# A helical minibinder at the surface of Gp18

The target is Gp18, represented here by a chain that may be only one domain of the protein.

Target sequence: MERLIQWLDDQIMYIKEAIEKGSDKRHFITIWEYDHKNLLLVKEYITDYEKLTKDYEKLVKDYEKLTKDNHDVASQNRLLKLEKLELEGRHIYDDMRMKYRANRRKWGARHV

Its binding site is mostly helical. Aromatic residues (W7, Y14, F28, W32, Y45, Y49) lie among aliphatic ones such as L4, L39, V42 and I46, with polar groups supplied by Q11, K25, D35 and N38.

The binder is a 64-residue miniprotein with three helices. Helix 1 runs along the site from the target's Y45 to its F28, the loop after helix 2 sits by target Y14, and helix 3 meets the target's N-terminal end.

Starting binder sequence: SKAELLAIARILAGVTRHRLAYSIAKANEDDDDDDEGDPFAMTPEQLQDSVDAIEEVLEMARRA

Predicted starting complex, target first:
Amino acid sequence: MERLIQWLDDQIMYIKEAIEKGSDKRHFITIWEYDHKNLLLVKEYITDYEKLTKDYEKLVKDYEKLTKDNHDVASQNRLLKLEKLELEGRHIYDDMRMKYRANRRKWGARHV
Amino acid sequence: SKAELLAIARILAGVTRHRLAYSIAKANEDDDDDDEGDPFAMTPEQLQDSVDAIEEVLEMARRA
Repeated sequence: MERLIQWLDDQIMYIKEAIEKGSDKRHFITIWEYDHKNLLLVKEYITDYEKLTKDYEKLVKDYEKLTKDNHDVASQNRLLKLEKLELEGRHIYDDMRMKYRANRRKWGARHV
Repeated sequence: SKAELLAIARILAGVTRHRLAYSIAKANEDDDDDDEGDPFAMTPEQLQDSVDAIEEVLEMARRA
């Protein structure tokens, strides 16, 4: 995330400098002005996305603490279980692929 | 949203394509006039950085 925002800042700086320097090919200047405007919009979106993500993470932590104090275990367990399954689904898929590759020589050409 | 992040990836790809097109046009224009090259002309390293940035946005969209 921070690398993406830095990359965006660099691109905005480069294109602003290119517009100020100008070019013999005027159609590029028009294209660059359009790209500059779009890069500013993208940066605004990504910056807001990062802030929202951080705020969400803090809210989740605050909710977990409050839930422990109030013993609202059922809703919390359901939410955490869904999040864990989604995150672990990628790992389970990767593990199955690794095991399939490892066992391919043991099995015949046809296997379910 | 996922749709918005995919739109952003397309925008970044377009910006990269425009900069690459400029780099190609500049290289074809006149080899003798450019001393150190144009700082806006894209190097292979900068192209890879742009691809990495686009891939990061696509990864964000996949998670959305």

All structures are models, and each verdict on whether a change strengthens, weakens or maintains binding comes from computation rather than experiment. Mutations always refer to the binder. Each design is built on, and compared with, the current lead, initially the starting sequence.

## Design 1: E4M + L5F

E4M + L5F is predicted to boost binding, and this design becomes the current lead. Both positions lie early in helix 1. Methionine gives up the glutamate's hydrogen bond to target Y45 but still rests against its ring. At position 5, leucine reaches only Y45, whereas phenylalanine also covers the target's I46 and Y49. A broader ring plausibly suits this aromatic patch, although the two mutations are not tested separately.

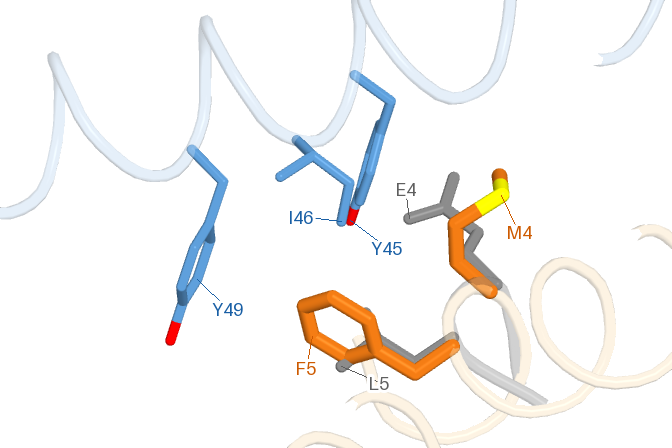
L5F and E4M beside target Y45, I46 and Y49, with old side chains in gray, new ones in orange and target residues in blue. These views use one predicted model apiece and draw its polar contacts as dashes; the text follows the consensus of the predictions, so the two can differ.

## Design 2: S1I + Y22V + F40V + A53L

The combination S1I + Y22V + F40V + A53L ranks far worse. In the current lead, binder Y22 lies against target F28 and W32, while binder F40 spans target Y14, I15, A18 and W32. Replacing both rings with valine may strip too much from the surface around W32. However, the variant cannot be placed reliably on the target, and the mutations at the N-terminus and beside target W7 could also contribute.

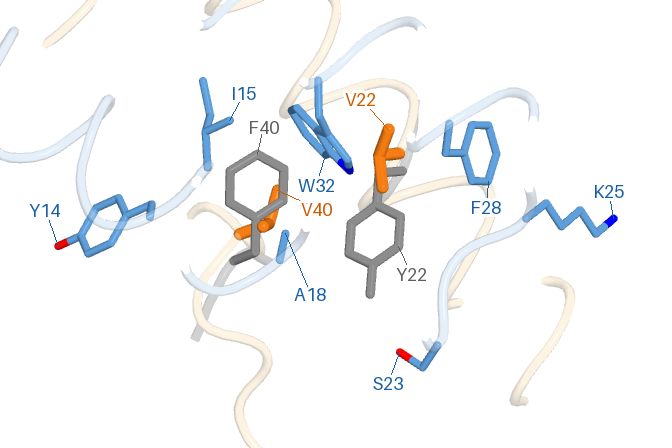
F40V and Y22V, with target residues including Y14, F28 and W32.

## Design 3: D35K + F40P

D35K + F40P is computed to be favorable and is carried forward. In helix 2, an aspartate with no lasting target contact becomes a lysine that forms a salt bridge with target D24. In the loop, proline covers less than phenylalanine did, but its backbone hydrogen-bonds to target Y14. The neighboring binder P39 now meets target Y14 and A18, and binder R19 also reaches Y14. A stiffer, reseated loop and better charge pairing are both possible explanations.

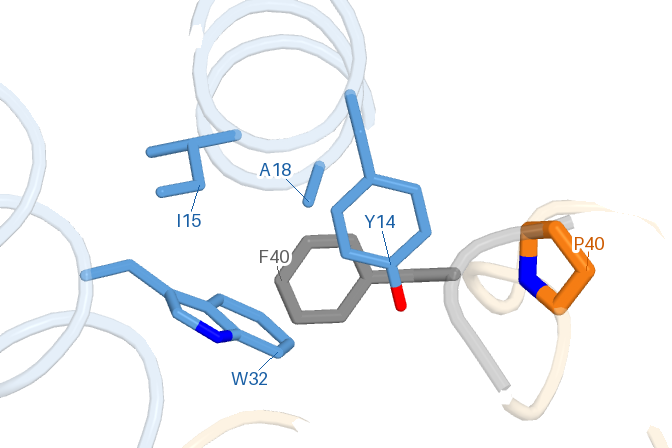
F40P among target Y14, I15, A18 and W32.

## Design 4: S1I + A53V

S1I + A53V is predicted to diminish binding sharply. Isoleucine reaches target Y49, where serine only grazed Y45. Valine in helix 3 extends the alanine's contact with target W7 to R3 and L4. Meanwhile, binder M4, F5 and I8 all lose their packing against target Y45. The new contacts may therefore come at the price of displacing the start of helix 1.

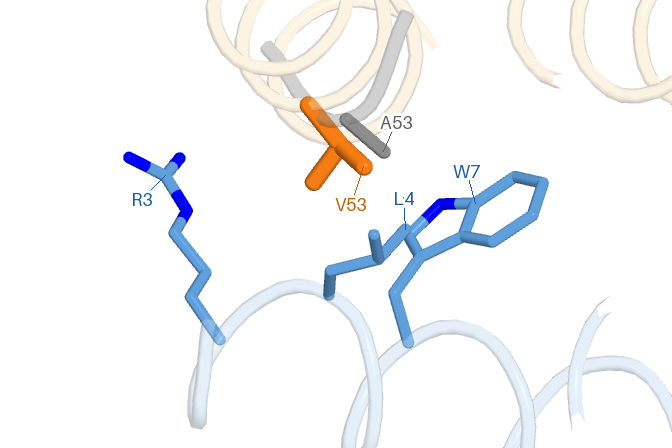
A53V next to target R3, L4 and W7.

## Design 5: S1M + A3E + M4E + G37N

With S1M + A3E + M4E + G37N, the design ranks better and takes over as the current lead. The new N-terminal methionine lies against target Y49, position 4 returns to glutamate while staying on target Y45, and binder F5 regains a contact with target I46 that had lapsed. Binder E3 makes no persistent contact, and N37, like the glycine before it, only brushes target K21. Flexible methionine may reach Y49 more comfortably than branched isoleucine, but no single mutation can be credited.

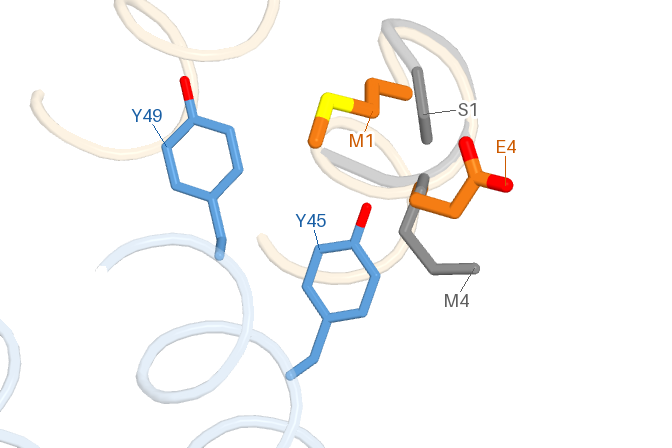
S1M and M4E near target Y45 and Y49.

## Design 6: F5H + I11R + R19K + E56Q

F5H + I11R + R19K + E56Q is computed to be strongly unfavorable. Histidine gains a hydrogen bond to target Y45 but loses I46, and arginine at position 11 hydrogen-bonds to target N38 while remaining on V42. Lysine preserves the contacts of position 19. Glutamine at 56 rests on target L4 instead of bonding to the backbone of target M1. The binder also loses its M1 contact with target Y49 and its S50 hydrogen bond to target W7. The new polar interactions seem poor compensation for these losses.

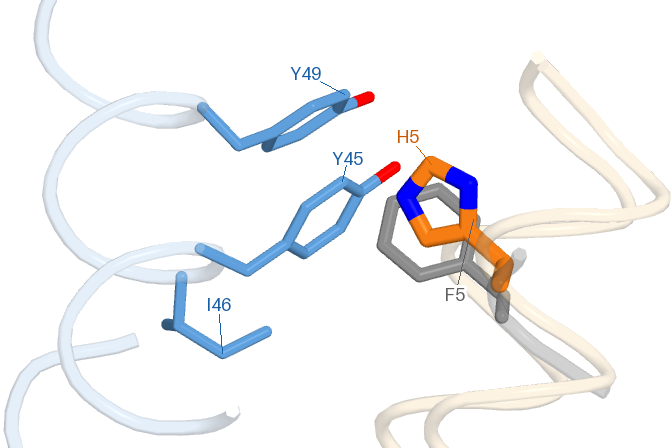
F5H beside target Y45, I46 and Y49.

## Design 7: I8E + L12K + P40S + D49H

For I8E + L12K + P40S + D49H, the prediction is severely harmful, and no dependable bound arrangement emerges. In the current lead, binder I8 sits on target V42 and Y45, and binder L12 on target W7. Charges at these positions would probably have to shed water to meet a largely nonpolar surface. The design also removes the loop proline beside target Y14 and alters a marginal contact with W7 at position 49, so the cause remains an inference.

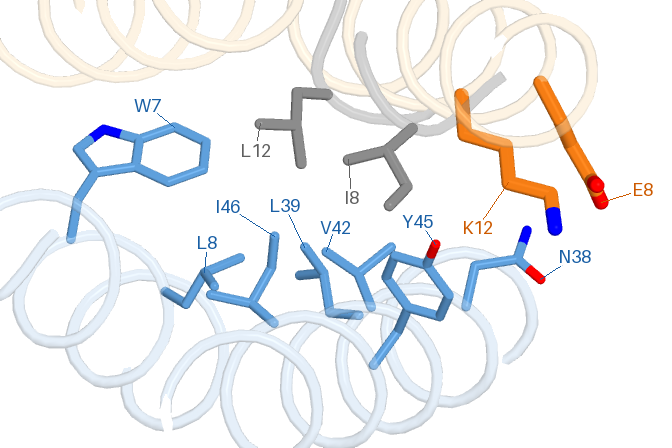
L12K and I8E, with the variant laid onto the earlier design's pose near target W7, L39, V42 and Y45.

## Design 8: F5L + Y22F + E56L + M60L

F5L + Y22F + E56L + M60L ranks worse. Leucine at 5 keeps only target Y45, abandoning I46 and Y49. Without its hydroxyl, the ring at 22 retains target F28 and W32 but no longer meets K25. In helix 3, binder L56 trades a hydrogen bond for packing on target L4, and L60 shifts from L4 to Y49 while still touching target M1. The loss is consistent with a preference for phenylalanine at 5, without isolating it.

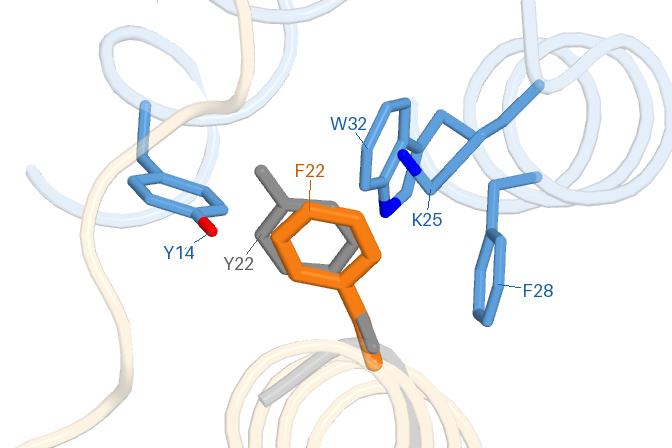
Y22F with target Y14, K25, F28 and W32.

## Design 9: A25Q + D49N

A25Q + D49N is predicted to be harmless but brings no gain, so the current lead stays. Glutamine late in helix 1 touches target F28 just as alanine does. Asparagine in helix 3 remains, like aspartate, at the fringe of target W7. Neither finds a new partner.

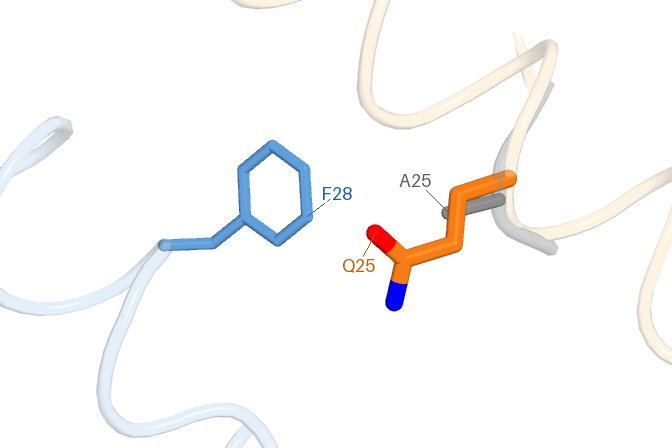
A25Q beside target F28.

## Design 10: A25Q + D52E

A25Q + D52E leaves predicted binding about level and is not retained. Here the glutamine only skims target K25 and F28, suggesting a loosely held side chain. Position 52 in helix 3 has no regular target partner with either acidic residue.

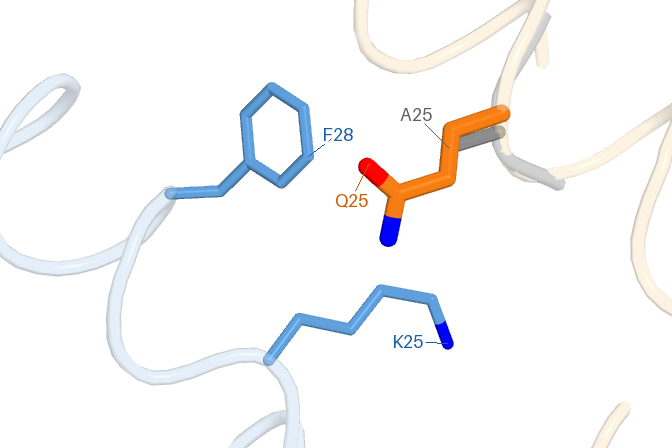
A25Q near target K25 and F28.

## Design 11: M42I + A53V

The pair M42I + A53V is computed to be neutral and is set aside. Loop position 42 stays clear of the target. Valine again reaches target R3, L4 and W7, and binder D49 forms a salt bridge with R3, while binder F5 loses target I46. Since valine is tolerated here, suspicion for the drop in design 4 shifts toward S1I, although the background sequence differs.

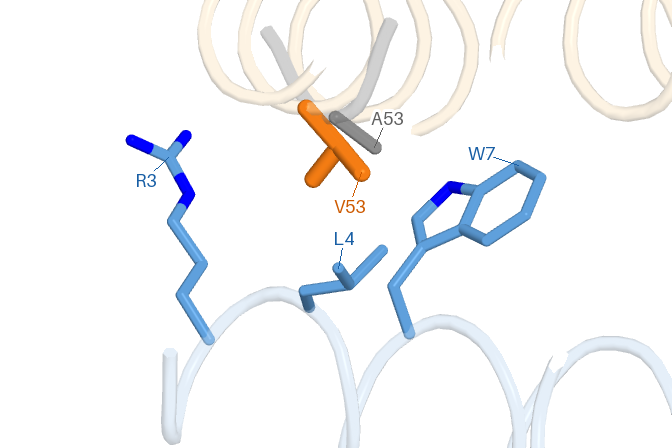
A53V against target R3, L4 and W7.

## Design 12: A25Q + A53V

A25Q + A53V ranks about the same as the current lead, which is kept. Glutamine maintains the contact with target F28, and valine broadens the one around W7. Binder D49 and D52 both pair with target R3, yet F5 again leaves target I46. Gains at one end of the site may be offset at the other.

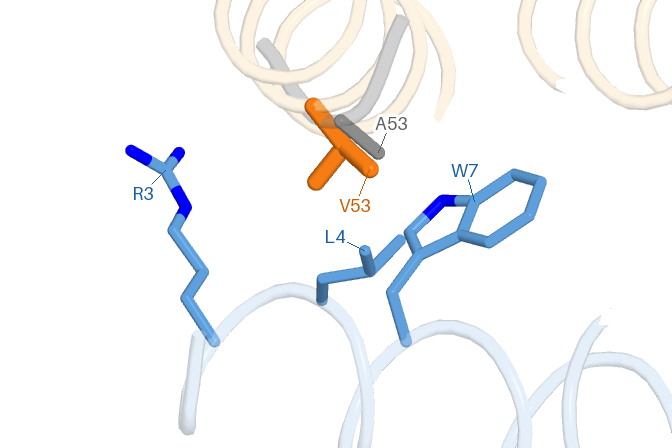
A53V with target R3, L4 and W7.

## Design 13: D49N + A53V

Predicted binding is essentially unchanged by D49N + A53V, and neither is adopted. Alongside the valine's wider contacts, asparagine hydrogen-bonds to target R3 and binder D52 forms a salt bridge with it. Binder F5 loses both target Y45 and I46 with no net penalty, so contacts at that position cannot alone explain the rankings.

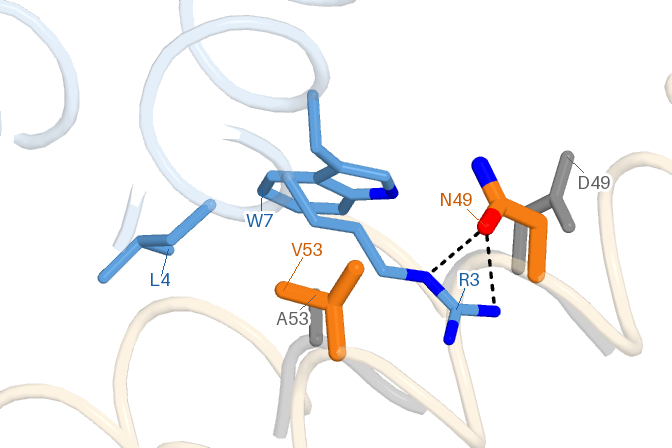
A53V and D49N near target R3, L4 and W7.

## Design 14: M1W + H18N + A53Y + M60V

M1W + H18N + A53Y + M60V is computed to be unfavorable. Tryptophan adds target L52 to the Y49 contact, and tyrosine reaches target R3, L4 and W7. Asparagine, midway along helix 1, keeps the hydrogen bond to target D35 but not the histidine's packing against it. Valine at 60 falls short of target L4. Binder F5 loses target Y45 and I46, and S50 loses its hydrogen bond to target W7. Both crowding by the large rings and thinner packing from the smaller residues could contribute.

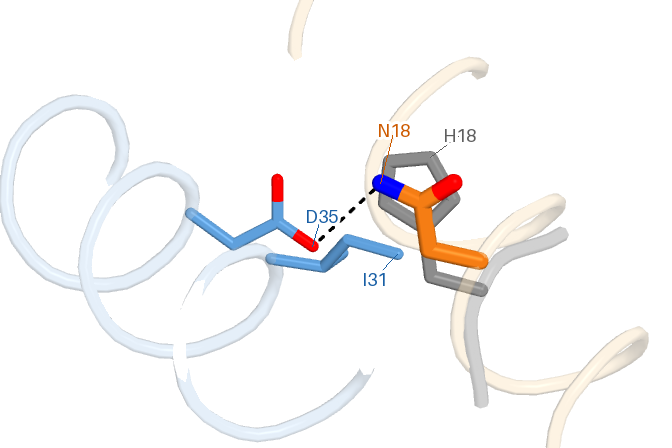
H18N beside target I31 and D35.

## Design 15: R19K + A25E + D49N + A53V

R19K + A25E + D49N + A53V is predicted to be neither helpful nor harmful and is not carried forward. Like arginine, lysine hydrogen-bonds to target Q11 and lies along Y14, which makes it an unlikely main cause of the drop in design 6. Glutamate at 25 exchanges packing on target F28 for a hydrogen bond to H27. Binder N49 and V53 engage target R3 as in design 13.

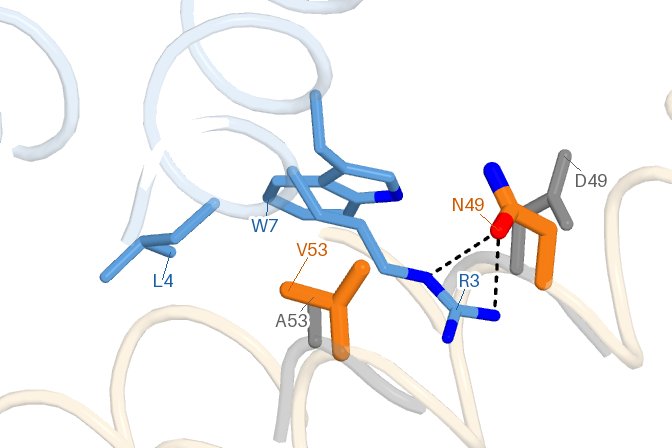
A53V and D49N with target R3, L4 and W7.

## Design 16: L12I + S50A

With L12I + S50A, computed binding holds steady and the current lead stands. Both positions touch target W7, one from helix 1 and the other from helix 3. Isoleucine preserves the leucine's nonpolar contact, and alanine stays against the ring without the serine's hydrogen bond. That bond appears dispensable as long as W7 remains covered.

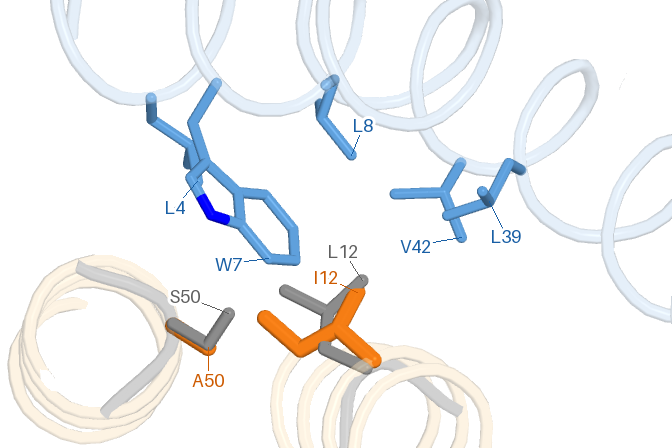
L12I and S50A with target L4, W7, L8, L39 and V42.

## Design 17: R19H + E56L

R19H + E56L ranks on a par with the current lead and does not replace it. Histidine moves the hydrogen bond from target Q11 to Y14 while still packing against Y14. Leucine gives up the bond to the backbone of target M1 and rests on L4. Its tolerance here points toward the other mutations as the source of the decline in design 8.

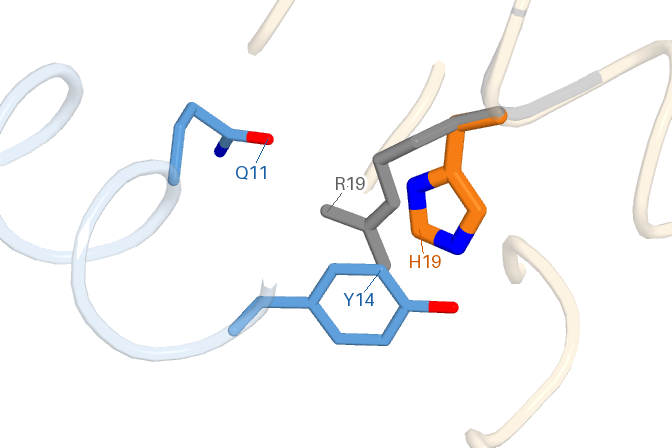
R19H beside target Q11 and Y14.

## Design 18: A25E + K35H

A25E + K35H makes no appreciable difference to predicted binding and is not kept. Glutamate hydrogen-bonds to target H27, this time also retaining F28. Neither lysine nor histidine at 35 holds a steady target contact, so the salt bridge seen in design 3 does not seem to be a lasting feature.

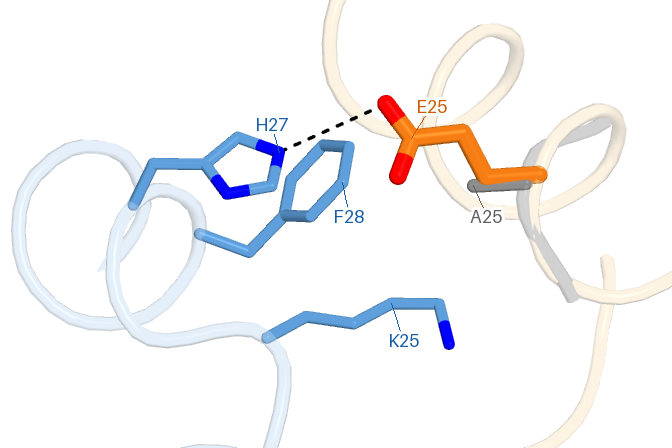
A25E near target K25, H27 and F28.

## The final design

Design 5 is the best overall. It ranks far better than the starting binder, and its interface is predicted with confidence. It differs from the start by S1M + A3E + L5F + D35K + G37N + F40P.

Final binder sequence: MKEEFLAIARILAGVTRHRLAYSIAKANEDDDDDKENDPPAMTPEQLQDSVDAIEEVLEMARRA

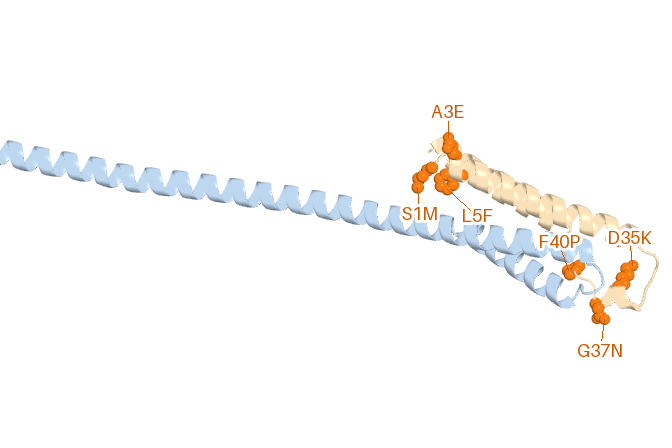
The whole final complex, with the target in pale blue, the binder in pale orange and side chains that differ from the start as orange spheres.

## What Gp18 wants from a binder

The predictions favor a largely nonpolar stripe along helix 1. Binder M1 and F5 cover the patch formed by target Y45, I46 and Y49. Aliphatic residues at binder positions 8, 11, 12 and 15 continue across target V42, W7 and L39, with leucine or isoleucine serving at 12. Further along, binder H18 both packs against and hydrogen-bonds to target D35, and Y22 lays its ring on target F28 and W32. Position 19 accepts arginine, lysine or histidine, each combining a hydrogen bond with packing on target Y14.

In the loop, the favored arrangement is the binder's P39 and P40 against target Y14. Helix 3 offers small side chains at 50 and 53 to target W7, and nonpolar V57 and M60 to target L4. Binder positions 25, 42, 49, 52 and 56 tolerate substitution, but extra polar contacts with target R3 or H27 bring no computed advantage.

The models argue against charges at binder positions 8, 11 and 12, against shrinking the rings at 5 and 22, and against isoleucine or tryptophan at 1 and leucine or tyrosine at 53. Each warning comes from designs with several mutations, so it identifies a risk without establishing an individual cause.